# A nanobody against serine O-acetyltransferase

## The starting interface

The starting design is a 112-residue nanobody that sits against loops of its target, serine O-acetyltransferase. All structures and outcomes here are computed rather than measured, so real binding may differ.

Target sequence: MDKKTLKEVLAMERKLYGVGRTSDYVKKKVLLDHDYLLYNYMKQLRKVEYYCDKNKLLFEFYQRRKNKLGAKLGITIWHNCTAEGLRIWHYGSVVVNGHAKVGKNCQLHGENCIGNKGSFDQAAPVIGDNVDIGIGAKVIGDIYIANNVKIGANAVVTKSCYKEGATLVGIPAREI

Starting nanobody: EVQLVESGGGLVQAGGSLRLSCVASGITQRPTRMAWYRQPPGNERDWVATIDGSKIEYADSVKGRFTVSRDNAKNTLYLQMNSLEPEDTATYYCWDVKILIWGQGTLVTVSS

Folding the sequences together gives this model.
Amino acid sequence: MDKKTLKEVLAMERKLYGVGRTSDYVKKKVLLDHDYLLYNYMKQLRKVEYYCDKNKLLFEFYQRRKNKLGAKLGITIWHNCTAEGLRIWHYGSVVVNGHAKVGKNCQLHGENCIGNKGSFDQAAPVIGDNVDIGIGAKVIGDIYIANNVKIGANAVVTKSCYKEGATLVGIPAREI
Amino acid sequence: EVQLVESGGGLVQAGGSLRLSCVASGITQRPTRMAWYRQPPGNERDWVATIDGSKIEYADSVKGRFTVSRDNAKNTLYLQMNSLEPEDTATYYCWDVKILIWGQGTLVTVSS
């Protein structure tokens, strides 16, 4: 990621979180609005991603800031796992494993886990673009989720879905 | 850089057959999970088939007519299409599921 790309991603995500206008940003910052807090988490995450191969001191500075805010919000997302335009709607427990890949413009509605099956290594999901992951949904294992898939609230997805635009619901999740 | 190049598309009459190829180049490890998708003219892209190691899955619309195979020595994925119907007219893409890259596509036109 270069500096131009970082600025573009931060600006786009700022608008995505409803804090694009300076007046909205300042008001929501003062009130500690959840959209401000969530955008602030994303900002730290993107700063970590920018500095991770460029400046060790700044990487560690932003990593500490990300971790501090993450502990308050219940959010654990490793750097370099999520493409631009990730919208987290609600804080609470949100976990994205360090080996996961989440495509562009995905949505996490809160209480989500994108992770492995409990082995300590590498079996984490690959999620395409524009995937909408409902509140409480879990995506688990070495699986692929195609673009534009919608995952219903509290669904537990443990099998790949290759059909773009499919809707997955239930425990275990099935296409409807 | 990694590239996927599809070939084998063309014009064929209904009931005919074609074999598509997808050659992977610039790879450091052989792709293990790959898929075929198709985009009919003016329509959304549809999943056709997936190969994941030895496991092969097909969309219902192509089961029994299409067969996926792989030549690991040539890093080539094949799609054998039999009993073609006009509804199979589309641009066919291969997709590497792990590294998220598309090929350029190859056009298949099935005339009635």

Numbering runs sequentially along each chain and follows no antibody scheme. Binder R33, W47, T50 and V97 surround target Y162, whose backbone forms a hydrogen bond with binder Y37. Binder W95 and V97 meet target Y144, while binder L100 rests on target V126. Salt bridges join binder R33 and K98 to target D142, and binder R45 to target E164.

Each design is compared with the parent sequence, meaning the best design so far.

## CDR3 and CDR1

Binder L100, in CDR3, lies against target V126. Is predicted binding worse or better with L100D?

Prediction: Far worse, so L100 stays. The nanobody can no longer be placed reliably on the target. A charged aspartate probably pays too much for shedding water beside a nonpolar valine.

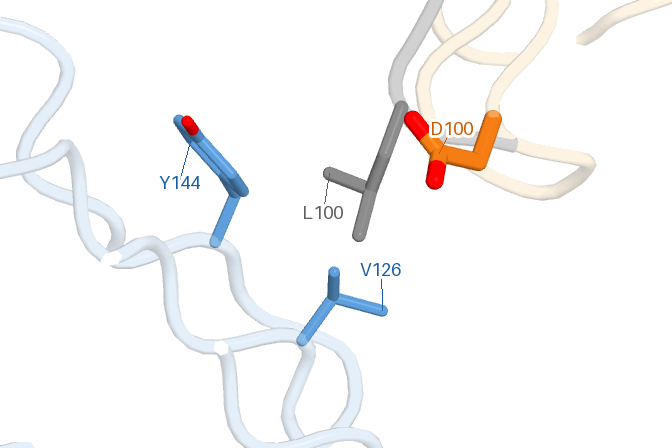
L100D beside target V126 and Y144, with the old side chain gray, the new one orange and target residues blue. In every panel, a dashed line is a polar contact in that particular model; some don't hold up in repeat predictions, and the text doesn't count them.

Binder M34, in CDR1, makes no consistent target contact. Is the M34Q design expected to gain or lose affinity?

Prediction: It gains affinity and becomes the parent sequence. Q34 has no steady partner on the target either, but binder A35 now touches target Y162, and binder V97 reaches target V126. The replacement may act indirectly, by shifting how nearby residues sit.

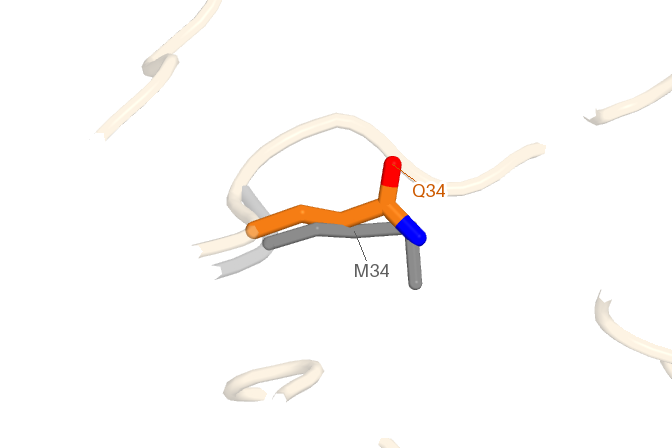
M34Q, with no target residue near enough to draw.

Binder L100 still touches target V126. Is L100I a help, a hindrance or neither for modelled binding?

Prediction: A large hindrance, and it is discarded. No dependable bound arrangement emerges. Isoleucine is also nonpolar but branches closer to the backbone, which the loop may accommodate poorly in this particular parent sequence.

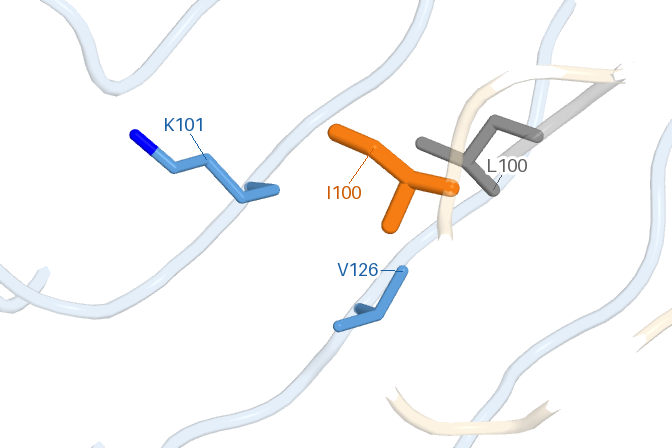
L100I beside target K101 and V126.

Binder I99, in CDR3, has no lasting contact with the target. What happens to predicted binding in the I99L design?

Prediction: It likely goes up, and I99L is carried forward. L99 makes no lasting contact either, so the contacts do not explain the gain.

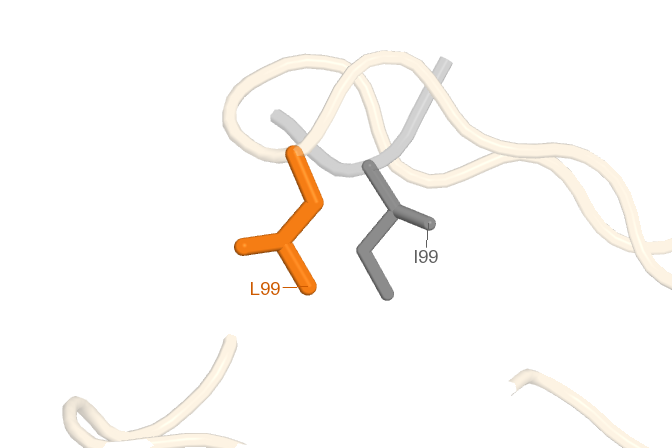
I99L, with no target residue within drawing range.

Binder R33, in CDR1, touches target D142 and Y162, forming both a salt bridge with D142 and a hydrogen bond to its backbone. Is the R33K design expected to bind better than the parent sequence?

Prediction: No, it is a much poorer binder, and R33 stays. K33 keeps the interactions with target D142 but loses touch with Y162. Preserving the positive charge is apparently not enough, and the side chain's shape may matter more.

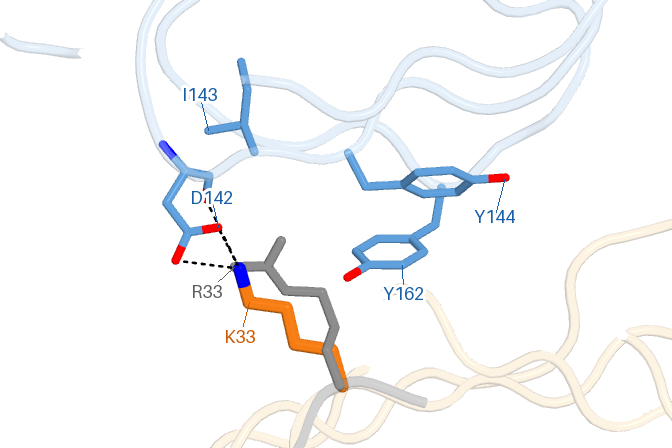
R33K among target D142, I143, Y144 and Y162.

In the current parent sequence, binder L100 leans on target K101. Does L100F make the modelled nanobody stickier?

Prediction: No, about equally sticky, so leucine remains. The ring spreads over target K101, G103, V126 and G128, which suggests that covering more of this patch adds little.

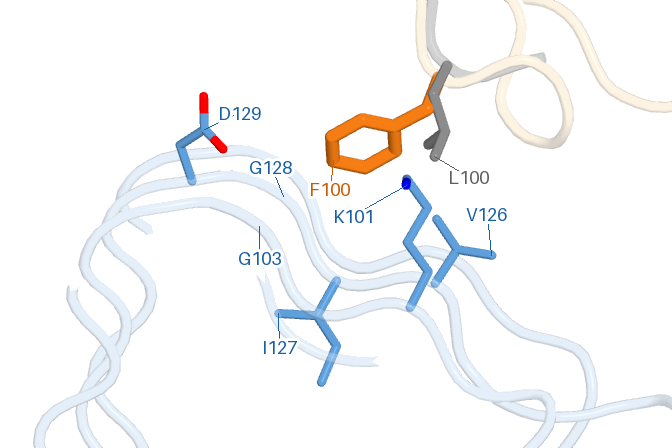
L100F near target K101, G103, V126 and G128.

## Around target Y162 and D142

Binder A35, in CDR1, touches target Y162. Is computed binding worse or better with A35I?

Prediction: Neither; it is about unchanged, and A35 stays. I35 reaches both target Y144 and Y162, while binder R33 loses its packing against target D142. The gain and the loss may cancel.

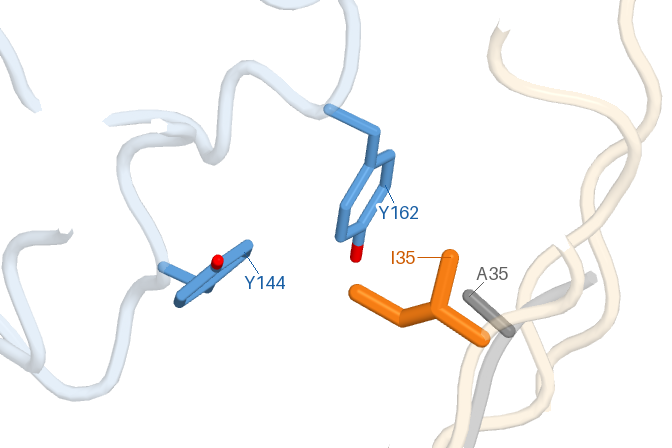
A35I beside target Y144 and Y162.

Binder T50, in CDR2, also rests against target Y162. Does the T50I design gain or lose predicted affinity?

Prediction: It loses a great deal and is set aside. Its position on the target becomes uncertain. Isoleucine removes a hydroxyl and adds bulk, either of which could disturb the fit around the tyrosine.

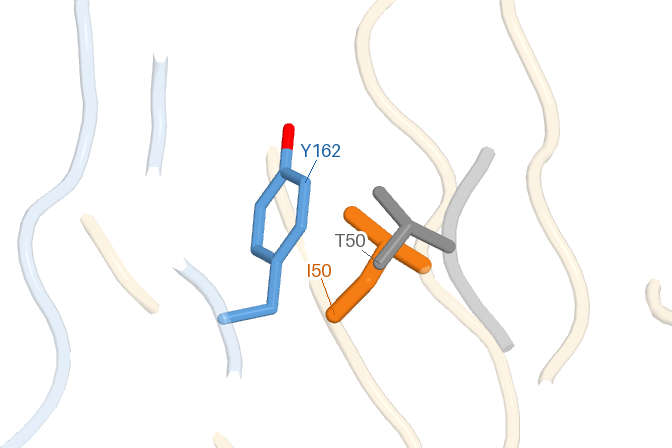
T50I beside target Y162.

Binder R33 holds target D142 by a salt bridge and a bond to its backbone, and also touches target Y162. What is the verdict on R33H for modelled binding: help, hindrance or neither?

Prediction: A help, and R33H joins the parent sequence. H33 keeps only the hydrogen bond to the target D142 backbone, while binder D52 gains one to target S160. The shorter side chain may let CDR2 settle closer, outweighing the lost salt bridge.

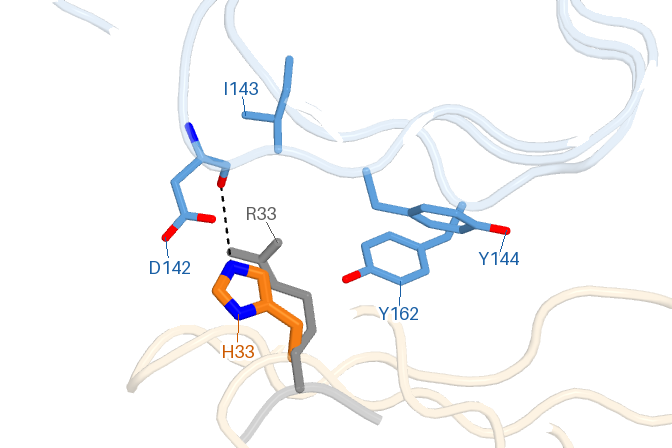
R33H among target D142, I143, Y144 and Y162.

Binder T50 remains against target Y162. What happens to computed binding in the T50V design?

Prediction: It likely falls sharply, so T50 is kept. V50 still touches target Y162, but binder H33, A35 and D52 lose their respective links to target D142, Y162 and S160. Valine is nearly the size of threonine, so both replacements here point to a role for the hydroxyl, although it shows no hydrogen bond to the target.

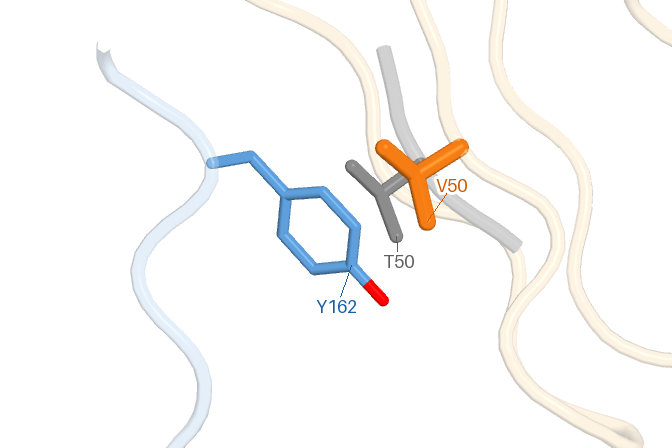
T50V beside target Y162.

Binder H33 forms a hydrogen bond to the backbone of target D142. Is the H33F design predicted to be a better binder than the parent sequence?

Prediction: No, a far poorer one, and H33 stays. The model finds no convincing placement for it. Phenylalanine offers a ring without hydrogen-bonding groups, which this partly polar site probably needs.

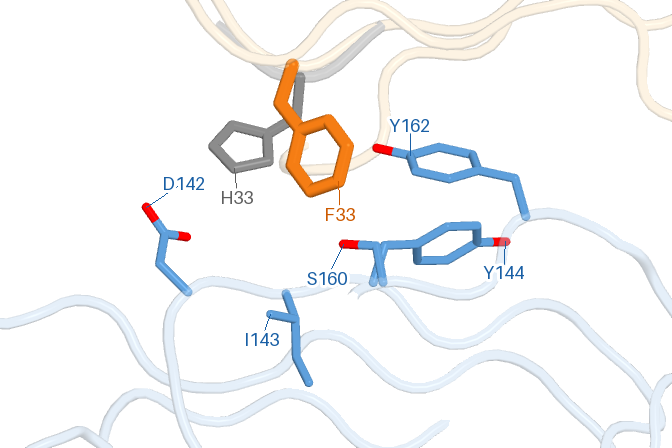
H33F laid onto the parent sequence's pose, near target D142, Y144, S160 and Y162.

Binder D52, in CDR2, shares a hydrogen bond with target S160. Is D52H expected to make the nanobody stickier?

Prediction: Yes, stickier, and D52H is adopted. H52 lies against target D142 and hydrogen-bonds to it. Binder H33 trades its bond to the D142 backbone for bonding and packing with target Y162, which binder A35 and V97 no longer touch. Exchanging an acid for a hydrogen-bond donor near the acidic D142 plausibly explains the gain.

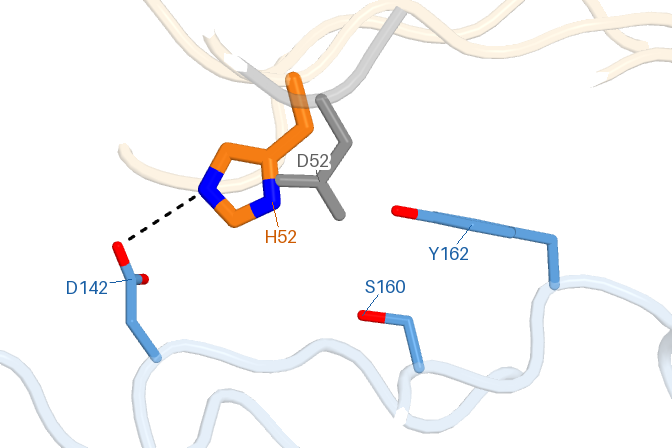
D52H among target D142, S160 and Y162.

## The CDR loops across the site

Binder T32, in CDR1, has no regular target contact, and binder L100 touches target K101. Is predicted binding worse or better with T32D+L100I?

Prediction: Better, and both replacements are carried forward. I100 touches target K101 and V126, while D32 sits near the like-charged target D142, normally an unfavorable pairing. Neither replacement can take the credit alone. Since L100I by itself fares badly in an earlier parent sequence, its effect seems to depend on T32D or the intervening changes.

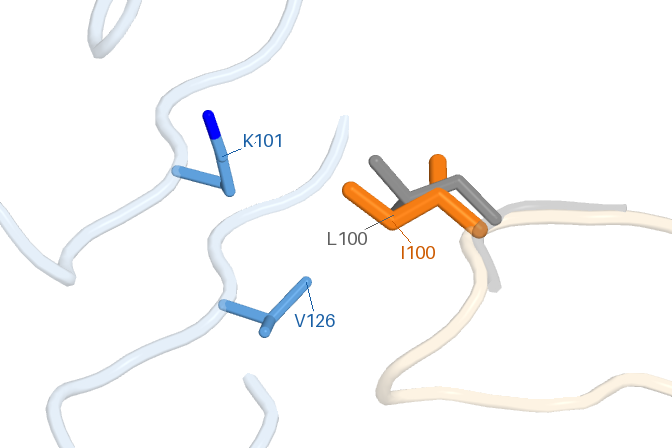
The L100I part of T32D+L100I, beside target K101 and V126.

Binder I100 now lies against target K101 and V126. Does the I100T design gain or lose modelled affinity?

Prediction: Neither; affinity is roughly conserved, and I100 stays. T100 only grazes those two residues, but the backbone of binder K98 gains a hydrogen bond to target K101, perhaps making up for the lighter packing.

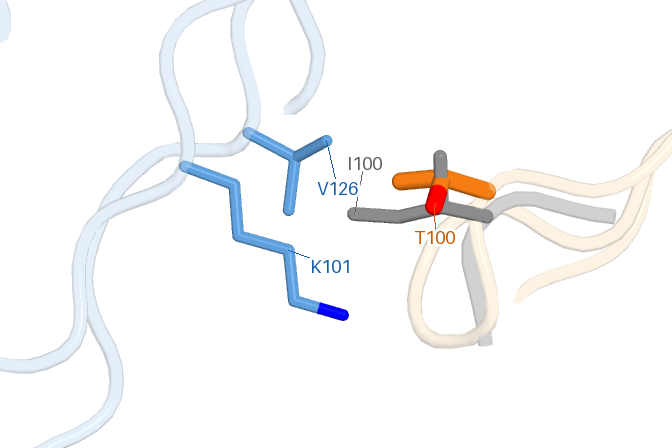
I100T beside target K101 and V126.

Binder H33 both touches and hydrogen-bonds to target Y162. Is H33Y a help, a hindrance or neither for computed binding?

Prediction: A hindrance, so histidine is retained. Y33 meets target Y144 and Y162, with hydrogen bonds to S160, Y162 and the Y144 backbone. Binder D32 also ceases to sit near target D142. These favorable-looking changes do not explain the loss, though the larger ring may strain the fit.

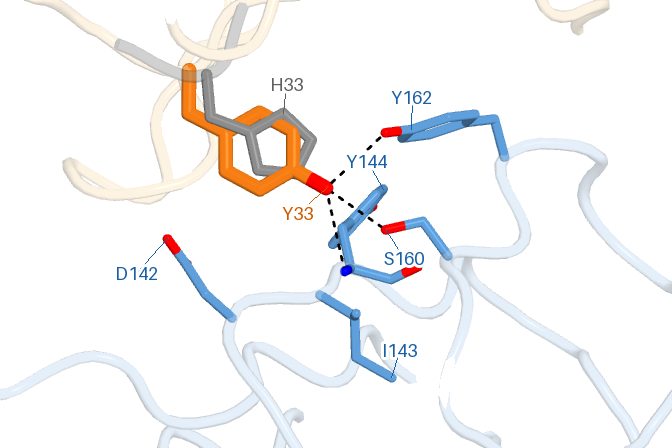
H33Y among target D142, Y144, S160 and Y162.

Binder H33 still bonds to and rests on target Y162, which binder E57, in CDR2, only brushes. What happens to predicted binding with H33L+E57M?

Prediction: It likely drops steeply, and neither replacement is kept. The complex has no well-defined arrangement. Losing histidine's hydrogen bond is a plausible cause, consistent with H33F, but the effect of E57M cannot be separated out.

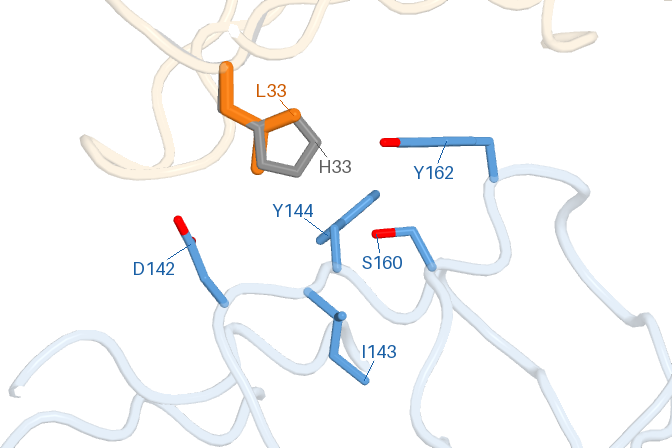
H33L laid onto the parent sequence's pose, near target D142, Y144, S160 and Y162.

## The whole interface

The best design carries T32D+R33H+M34Q+D52H+I99L+L100I. It is predicted to bind far better than the starting design, and its interface is modelled with confidence.

Final nanobody: EVQLVESGGGLVQAGGSLRLSCVASGITQRPDHQAWYRQPPGNERDWVATIHGSKIEYADSVKGRFTVSRDNAKNTLYLQMNSLEPEDTATYYCWDVKLIIWGQGTLVTVSS

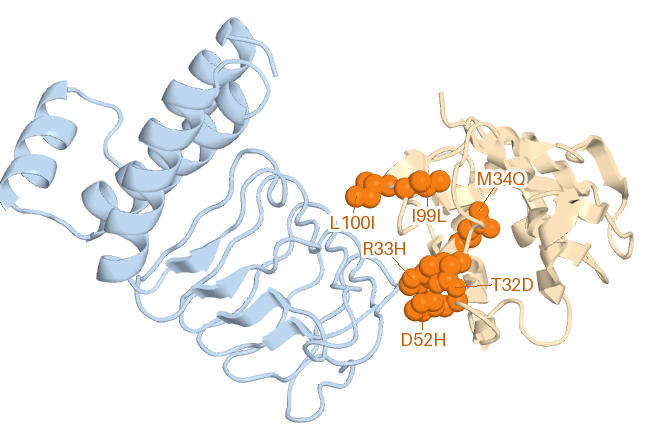
The final complex, with the target pale blue, the binder pale orange and side chains that differ from the start as orange spheres.

The predictions favor a binder that surrounds the target's two tyrosines and offers polar partners to its two acids. Binder H33, Y37, W47 and T50 engage target Y162, while binder W95 and V97 cover target Y144. Binder H52 and K98 meet target D142, and binder R45 pairs with target E164. Of these binder positions, only 33, 50 and 52 are varied, so the case for the others rests on contacts alone.

The favored side chains are a compact, hydrogen-bonding histidine at 33, a small, hydroxyl-bearing threonine at 50, and histidine over aspartate at 52. Binder Q34 and L99 help without steady target contacts, and D32 is supported only together with I100. Position 100 accepts several uncharged side chains, depending on the surrounding sequence.

The predictions argue against aspartate at 100, valine or isoleucine at 50, and lysine or the larger phenylalanine and tyrosine rings at 33. On this surface, they also warn against assuming that a conservative replacement is safe or that extra contacts make a better design.